Changing a nanobody against ureidoglycolate lyase

The target is ureidoglycolate lyase from Gammaproteobacteria: MEGENGAVGLSIFHNLLPTLMPFKIEMLERHPLGSQSFVPLARQKILIVVALPLDQQHPHEQQISAFISNGQQSIIYHQGVWHHPLITLEANSDFLVIDRIGEGQNCDIYMLSQPVLVVEPCV

The starting nanobody, numbered sequentially like the target, is: QVQLVESGGGLVQAGGSLRLSCAASGIISRLLYMAWYRQDPGKQRALVARIYRADVAKYDDSVKGRFTISRDNAKNTVHLQMNSLKPEDTAVYYCNAANGPNLEEYWGQGTQVTVSS

Folding the sequences together gives this model.
Amino acid sequence: MEGENGAVGLSIFHNLLPTLMPFKIEMLERHPLGSQSFVPLARQKILIVVALPLDQQHPHEQQISAFISNGQQSIIYHQGVWHHPLITLEANSDFLVIDRIGEGQNCDIYMLSQPVLVVEPCV
Amino acid sequence: QVQLVESGGGLVQAGGSLRLSCAASGIISRLLYMAWYRQDPGKQRALVARIYRADVAKYDDSVKGRFTISRDNAKNTVHLQMNSLKPEDTAVYYCNAANGPNLEEYWGQGTQVTVSS
């Protein structure tokens, strides 16, 4: 049975508590059927973790990059980009999320062979 | 919004088995993960098993090979099959679901599991 075609969804992600550093990354996800955007509603910063692909099915575990947004930028994960789910660094953070809603397999999850520890850069 | 109700707890002798179930109101396939935690009196809840929306599972080392987490999106349920139970598995078990780390979380009321020696 075929389901509905994909549509644009709008939602608010709210997070009460900040993520404390250092933070252990244990998995990555991707959305093969559409892009995903995060728009901070009050200039909140987020930790962004992405990985280059190893092949068509797997991220490259040695090519993981992390950075902290400046709070004035929206973030777009292009279709199929390996990334970590939203990580917020400030309490009471709200983000507008724009992504695909619809039937189909729109989430792949990859468990890292070894967890990766993200540490805040020294000042 | 997701609401979670646990069932299947009870008293069992060491070496026995129990199957916990968690019924969710809502579409659990949109969550990043569902999980089972357990709590001893006076301690913080500890992760037992977690299953991500692509049916990828993670287990605490103390339960690997004995416990299996599974989900049925059509029935909006998640299960924890607990085999080879030990007295140290005695705890209140909580169903948990989340959209992501430190994002909206949902908790059940807990179900008691007691393993007699």
């Amino acid at each position: 049975m075929e389901g509905e075609n994909g549509a644009v969804g709008l939602s608010i992600f709210h997070n009460l508590l900040p993520t404390l550093m250092p933070f252990k990354i244990e998995m990555l996800e991707r959305h093969p059927l559409g892009s995903q955007s995060f728009v901070p509603l009050a200039r909140q910063k987020i930790l962004i973790v992405v990985a280059l692909p190893l092949d068509q099915q797997h991220p490259h575990e040695q090519q993981i990059s992390a950075f902290i947004s400046n709070g004035q930028q929206s973030i777009i994960y292009h279709q199929g980009v390996w990334h970590h789910p939203l990580i917020t660094l400030e309490a009471n953070s709200d983000f507008l999320v724009i992504d695909r809603i619809g039937e189909g397999q729109n989430c792949d999850i990859y468990m890292l062979s070894q967890p990766v520890l993200v540490v805040e850069p020294c000042v | 919004q997701v609401q979670l109700v646990e069932s299947g707890g009870g008293l069992v002798q060491a070496g026995g088995s129990l199957r916990l179930s968690c019924a969710a109101s809502g579409i659990i396939s949109r969550l990043l993960y569902m999980a089972w935690y357990r709590q001893d009196p006076g301690k913080q809840r500890a992760l037992v098993a977690r299953i991500y929306r692509a049916d990828v599972a993670k287990y605490d080392d103390s339960v690997k090979g004995r416990f299996t987490i599974s989900r049925d999106n059509a029935k909006n349920t998640v299960h924890l099959q607990m085999n080879s139970l030990k007295p140290e598995d005695t705890a209140v078990y909580y169903c948990n679901a989340a959209n992501g780390p430190n994002l909206e979380e949902y908790w059940g009321q807990g179900t008691q599991v007691t393993v007699s020696s």

All structures here are computed, and so is every verdict on whether a change helps, hurts or preserves binding.

We begin with A54M, in the binder's CDR2, where alanine rests against the target's Ile109. Predicted affinity decreases, and we keep the starting sequence as our working design. The variant cannot be placed on the target with confidence, so we can only suspect that methionine is too long for this spot.

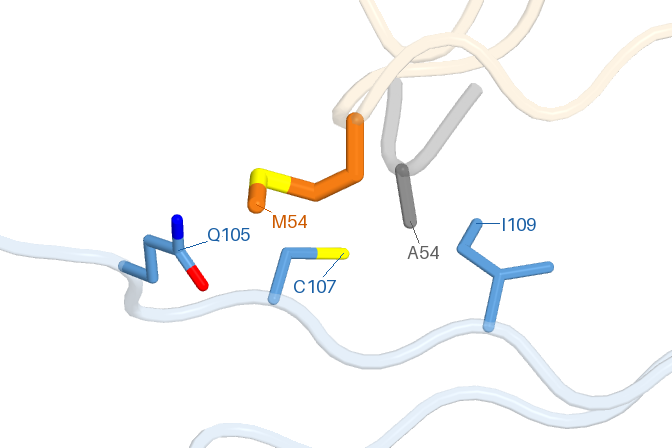
A54M beside the target's Gln105, Cys107 and Ile109, with the old side chain gray, the new one orange and target residues blue, as in all the close-ups. Each close-up shows one of several predicted models, with close polar atoms joined by dashes; the text goes by what most predictions agree on, which may be fewer bonds.

Next comes A54S + L103V. The binder's Ala54 touches Ile109, while Leu103, in CDR3, lies against the target's Phe13, Asn15 and Leu86. The modelled interaction gets stronger, and this becomes the working design. Both new residues keep the old partners. Elsewhere, the binder's Asn99 and Glu104 reach Phe13 and its Asn102 reaches Leu17, although Arg53 loses a salt bridge to the target's Glu29. Perhaps CDR3 settles more closely, but we cannot divide the credit between the changes.

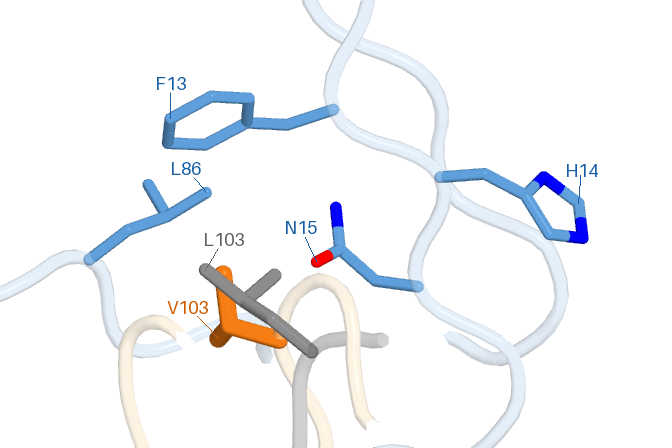
L103V with the target's Phe13, His14, Asn15 and Leu86.

Now consider R30S + N99Y. Arg30, in CDR1, grazes the target's Ser11 and Ile101, and Asn99, in CDR3, touches its Phe13. This variant scores below the working design, so we leave it. Tyr99 still meets Phe13, and Ser30 only brushes that ring. The larger side chain at 99 finds no new partner, but the contacts do not reveal which change is responsible.

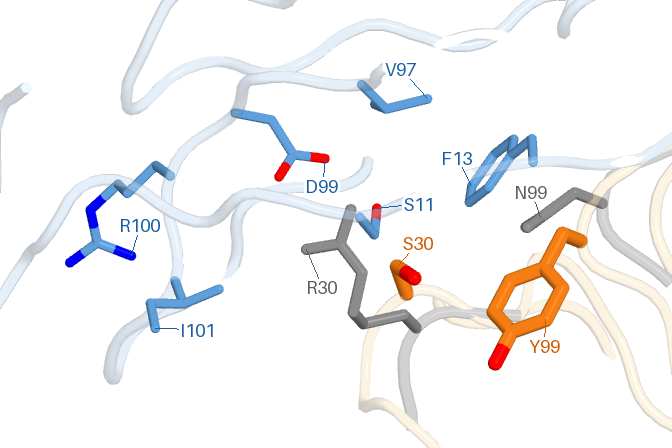
R30S + N99Y near the target's Ser11, Phe13, Val97, Asp99 and Ile101.

In I28T + V103Y, the CDR1 isoleucine has no lasting contact with the target, while the valine sits against Phe13, Asn15 and Leu86. Predicted affinity increases, and we carry both changes forward. The nanobody shifts its pose. Tyr103 lies against the target's Phe23 and His84, and its backbone hydrogen-bonds to Asn15 and to the backbone of Leu86. The binder also gains contacts from Arg30 to Phe13 and from Leu32 to Met27, plus a salt bridge from Arg50 to Glu26, while a few others lapse. Thr28 remains out of contact, so the ring is the likelier cause, though this pair cannot prove it.

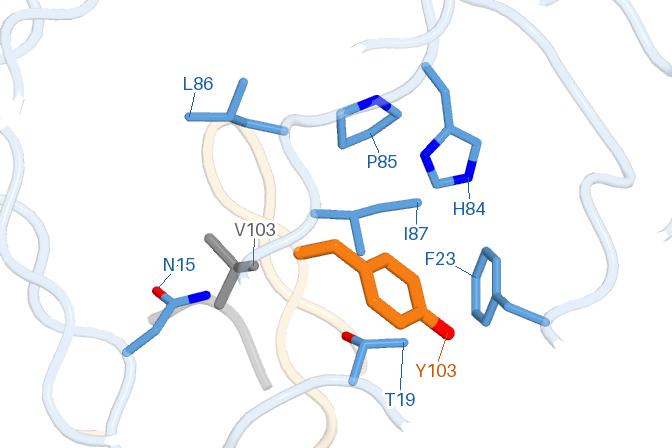
V103Y among the target's Asn15, Thr19, Phe23, His84, Pro85 and Leu86.

We stay in CDR3 for P101W + N102Q. The binder's Pro101 nestles against the target's Phe13, Phe38 and Val97 and shares a backbone hydrogen bond with Leu86, and Asn102 touches Phe13. The modelled interaction gets much weaker, and we discard the pair. Yet Trp101 keeps proline's contacts, reaches Ser11 and hydrogen-bonds to Asp99, while Gln102 hydrogen-bonds to Asn15 and meets Leu86, Thr88 and Phe95. The visible loss is the hydrogen bond from the binder's Glu104 to the Leu17 backbone. Extra bulk, or the loss of proline's rigidity, may disturb the loop. More contacts need not mean a better design.

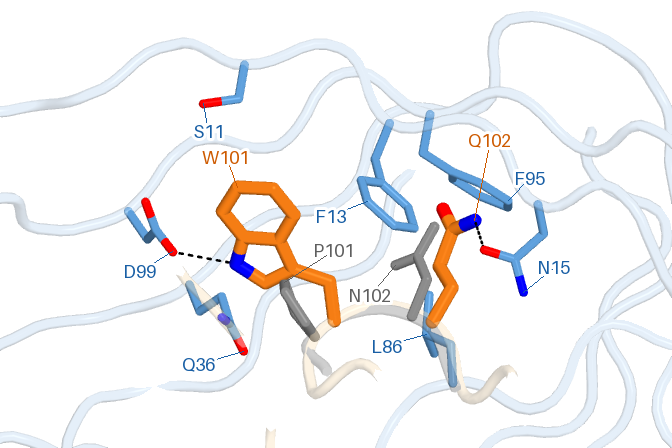
P101W + N102Q with the target's Ser11, Phe13, Asn15, Leu86, Phe95 and Asp99.

L32H + E104I involves two loops. Leu32, in CDR1, leans on the target's Met27, and Glu104, in CDR3, touches Asn15 and hydrogen-bonds to the backbone of Leu16 and Leu17. Predicted affinity decreases sharply, and we keep neither change. No reliable complex emerges. Isoleucine's side chain cannot accept hydrogen bonds, and histidine is a more polar neighbour for methionine, so either could be to blame.

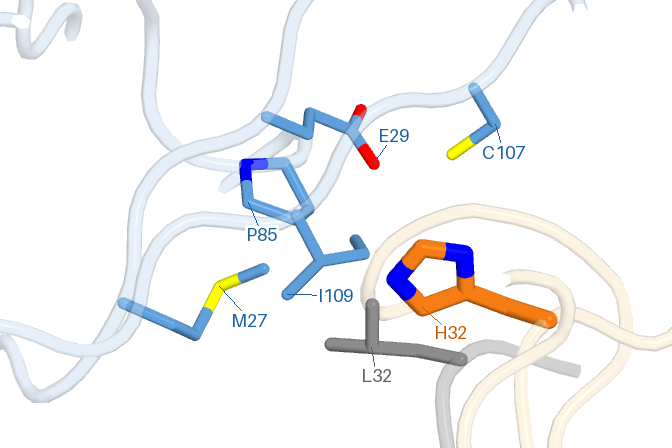
L32H near the target's Met27, Glu29, Pro85, Cys107 and Ile109.

With L32I + Y52M, we change two residues that share the target's Met27. The binder's Tyr52, in CDR2, also covers Ile109 and Met111. The variant scores far below the working design and is set aside. Its placement is too uncertain to read contacts from. Both replacements are hydrophobic, which suggests that this patch cares about shape as well as greasiness.

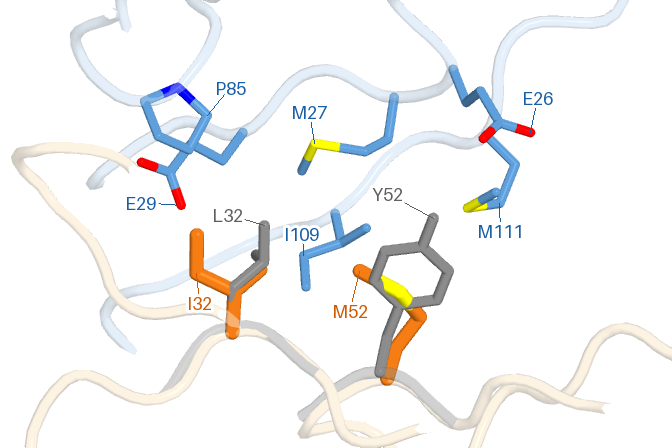
L32I + Y52M laid onto the earlier design's pose, near the target's Met27, Pro85, Ile109 and Met111.

Then we have L32F + V56I, where Leu32 touches the target's Met27 and Val56, in CDR2, touches Met111. Here the modelled interaction is much weaker, so the working design stands. Phe32 spreads across Met27, Pro85 and Ile109, and Ile56 moves to Ile109. The pose shifts, the binder's Tyr52 leaves Met27, and both Arg50 and Lys58 lose their salt bridges to Glu26. The added volume plausibly levers CDR2 out of position.

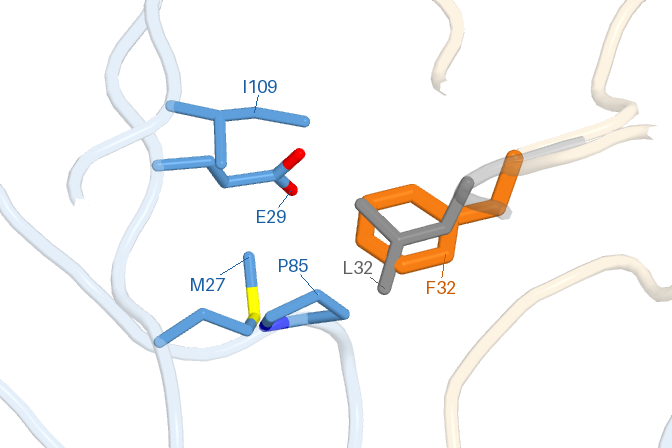
L32F with the target's Met27, Glu29, Pro85 and Ile109.

N99L is a single change, at a CDR3 asparagine that now only skims the target's Phe13. Predicted affinity decreases steeply, and we retain asparagine. The variant has no trustworthy pose, and so faint a contact does not explain the loss. Since the variant with tyrosine here also fell back, Asn99 may help to shape its own loop.

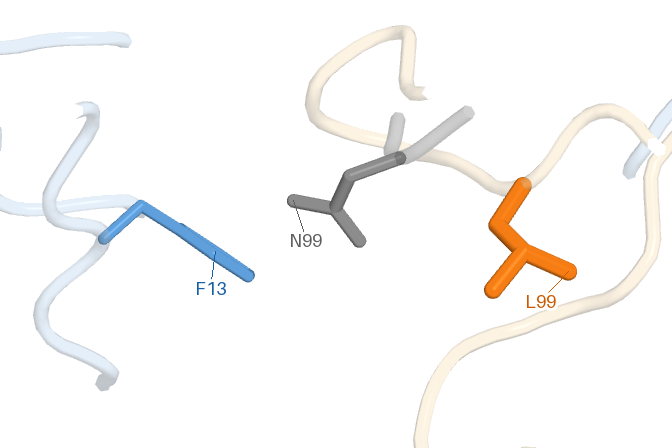
N99L beside the target's Phe13.

K58Q replaces a CDR2 lysine that forms a salt bridge with the target's Glu26. The variant scores about level with the working design, and lysine stays. Gln58 gives up the bridge and rests against Met111. That contact may compensate, or the binder's Arg50 may be partner enough for Glu26.

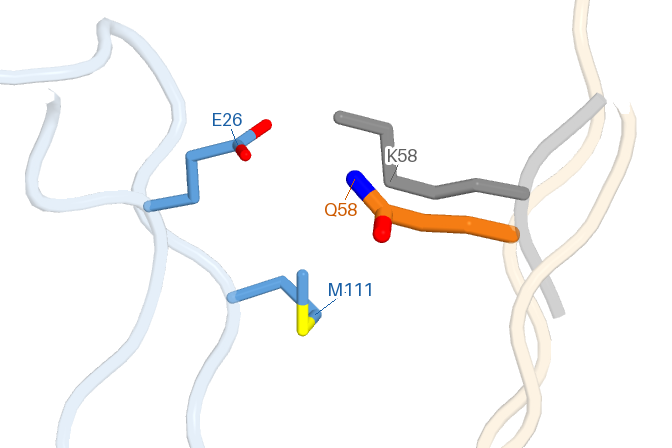
K58Q with the target's Glu26 and Met111.

Y52E changes the binder's tyrosine that lies across Met27, Ile109 and Met111. The modelled interaction gets far weaker, so we keep tyrosine. No convincing arrangement is found for this complex. Glutamate would remove a broad ring and put a negative charge on a hydrophobic patch near the target's acidic Glu26, which probably accounts for the result.

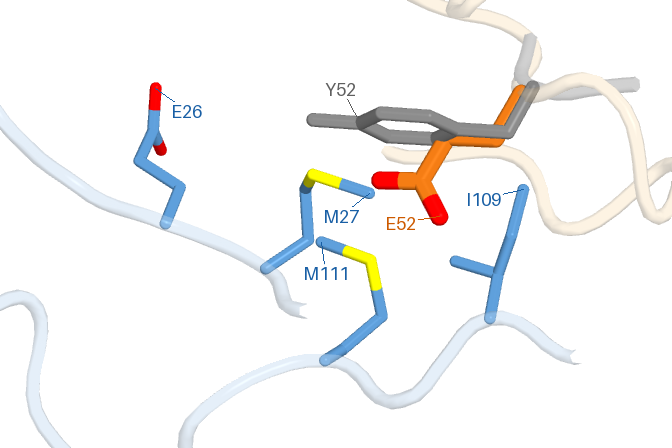
Y52E laid onto the earlier design's pose, with the target's Glu26, Met27, Ile109 and Met111.

Back in CDR3, N102T replaces an asparagine whose partner is the target's Phe13. This scores above the working design and takes its place. Thr102 hydrogen-bonds to Asn15 and fits against Phe38, Leu86 and Phe95. Threonine offers a hydroxyl and a methyl group on one short branch, which seems to suit a site that is partly polar and partly hydrophobic. Glutamine reached similar partners, but it is longer and came together with Trp101.

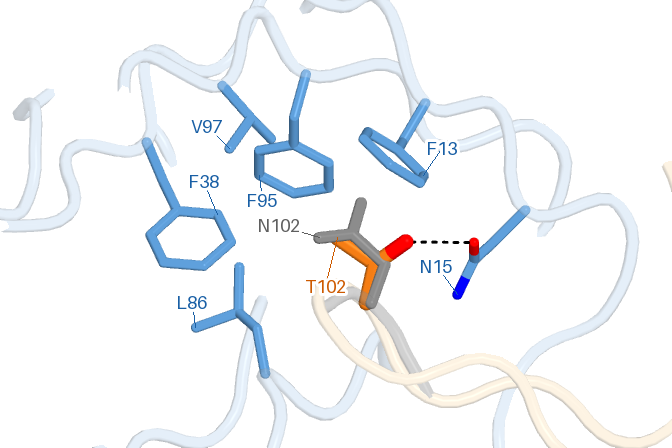
N102T among the target's Phe13, Asn15, Phe38, Leu86 and Phe95.

T102N + Y103A reverses that change and shortens its neighbour. Thr102 has the contacts we just described, and Tyr103 lies against the target's Phe23 and His84, with backbone bonds to Asn15 and Leu86. Predicted affinity decreases greatly, and we pass over the variant. Asn102 touches Thr19 and bonds to Asn15 through its backbone, while Ala103 merely grazes Phe13 and Asn15. The pose shifts, and the binder's Arg30, Leu32 and Arg50 lose Phe13, Met27 and Glu26, respectively. Those contacts arrived with Tyr103, hinting that its ring sets the orientation.

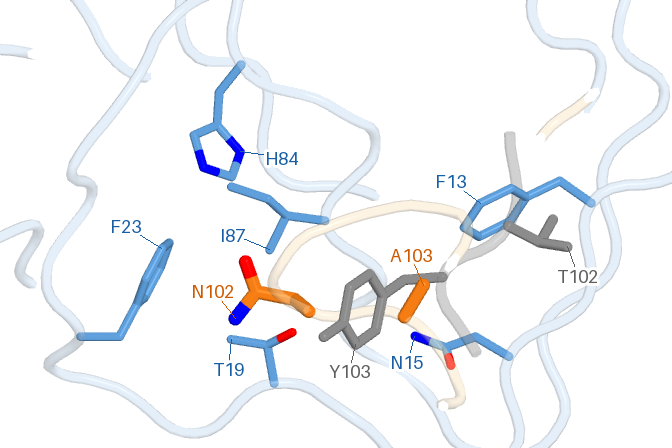
T102N + Y103A, with the old binder laid onto the new pose, near the target's Phe13, Asn15, Thr19, Phe23 and His84.

R53N concerns a CDR2 arginine that touches the target's Cys107. Predicted affinity is essentially unchanged, and we stay with arginine. Asn53 makes only glancing contact with Cys107 and Ile109. Arginine has no salt bridge to lose in this pose, so it probably contributes little.

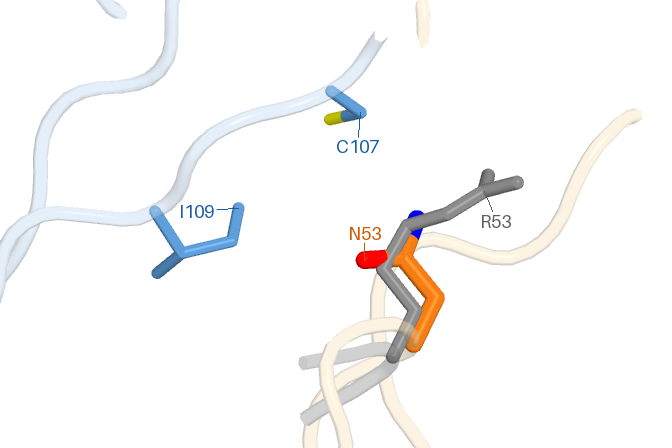
R53N beside the target's Cys107 and Ile109.

Y103H puts a different ring in place of the tyrosine that meets the target's Phe23 and His84 and bonds to Asn15 and Leu86. The modelled interaction holds about steady, and tyrosine remains in the working design. His103 keeps both backbone bonds and the contact with Phe23, though not the one with His84. A smaller flat ring apparently suffices, without tyrosine's hydroxyl.

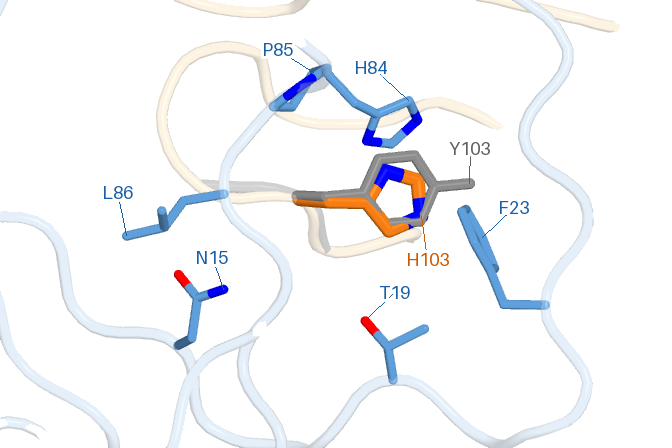
Y103H with the target's Asn15, Phe23, His84, Pro85 and Leu86.

L32K brings a positive charge to the CDR1 position that rests on the target's Met27. It scores below the working design, and we keep leucine. Lys32 forms a salt bridge with Glu29 but leaves Met27. The binder's Ser54 also loses Ile109, while Tyr103 gains Pro85. The new bridge, which must compete with water, seems a poor exchange for the hydrophobic contact.

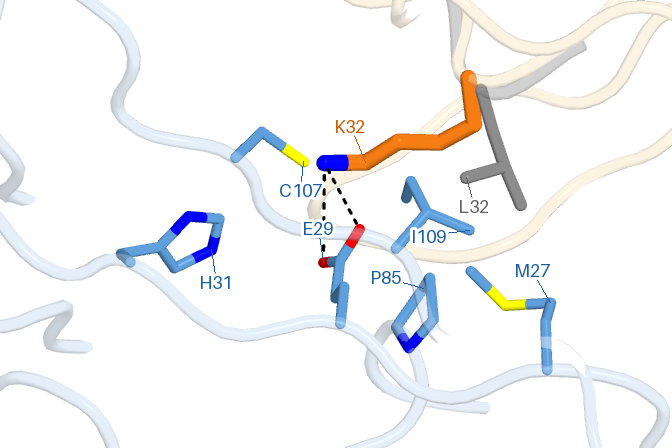
L32K near the target's Met27, Glu29, His31, Pro85 and Ile109.

Y103A, on its own, removes the ring that lies against the target's Phe23 and His84, while leaving Thr102 in place. The modelled interaction gets much weaker, so the change is dropped. Ala103 hardly reaches Phe13 and Asn15, and its backbone bonds are gone. Again the pose moves, and the binder's Arg30, Leu32 and Arg50 lose their partners. This isolates position 103: even its backbone bonds appear to depend on a side chain that holds the loop in place.

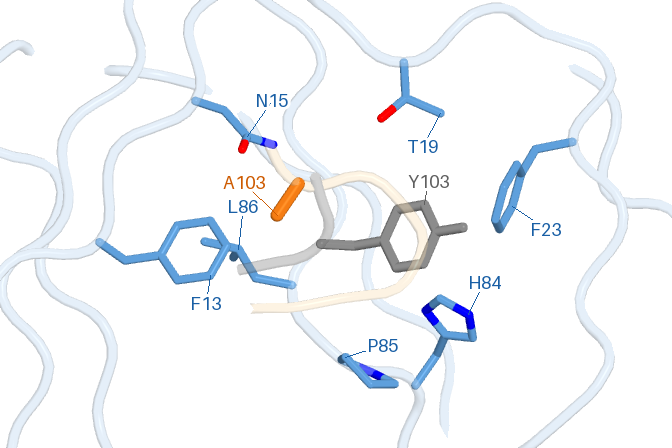
Y103A with the target's Phe13, Asn15, Phe23, His84 and Leu86.

In L32F + Y103D, we replace the leucine on the target's Met27 and the tyrosine on its Phe23 and His84. Predicted affinity decreases by a wide margin, and neither change is kept. Phe32 again spans Met27, Pro85 and Ile109, while Asp103 hydrogen-bonds to Asn15 but misses Phe23. In the shifted pose, the binder's Arg53 gains a bridge to Glu29, but Arg30 loses Phe13, Arg50 loses Glu26 and Tyr52 loses Met27. Bulk at 32 and the missing ring at 103 could both contribute.

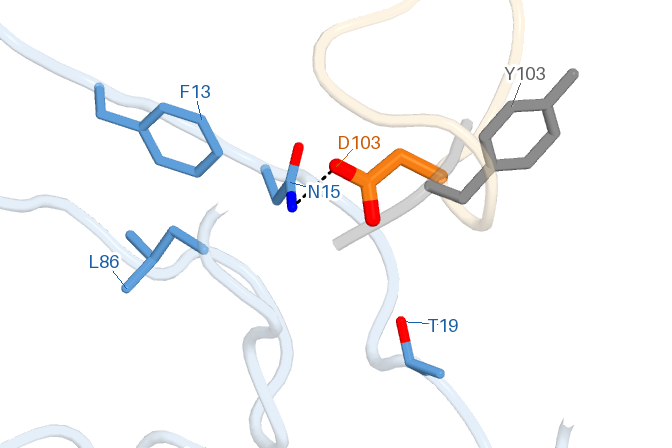
Y103D, with the old binder laid onto the new pose, near the target's Phe13, Asn15, Thr19 and Leu86.

The best design overall therefore carries I28T + A54S + N102T + L103Y. Its predicted affinity is far above that of the start, although the modelled interface is only moderately certain.

Its sequence is: QVQLVESGGGLVQAGGSLRLSCAASGITSRLLYMAWYRQDPGKQRALVARIYRSDVAKYDDSVKGRFTISRDNAKNTVHLQMNSLKPEDTAVYYCNAANGPTYEEYWGQGTQVTVSS

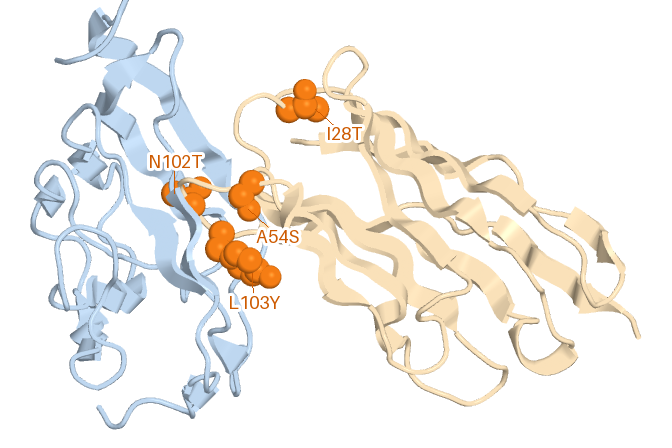
The whole final complex, with the target pale blue, the binder pale orange and the side chains that differ from the start as orange spheres.

So what does this target want? In CDR3, the predictions favor a flat ring at 103, tyrosine or histidine, against the target's Phe23, with backbone bonds to Asn15 and Leu86. They favor threonine at 102, bonding to Asn15 beside Phe38, Leu86 and Phe95. They also support keeping Asn99 and, on the evidence of paired changes only, Pro101 against Phe13 and Phe38 and Glu104 against the backbone of Leu16 and Leu17.

On the target's hydrophobic patch of Met27, Ile109 and Met111, the predictions favor the binder's Leu32 and Tyr52, with small residues at 54 and 56. Arg50 pairs with the neighbouring Glu26, though it was never changed, and positions 53 and 58 each tolerate a neutral amide. The predictions argue against charge at 32 or 52, extra bulk around this patch, a large hydrophobic residue at 99 and loss of the ring at 103, even when a variant gains new contacts along the way.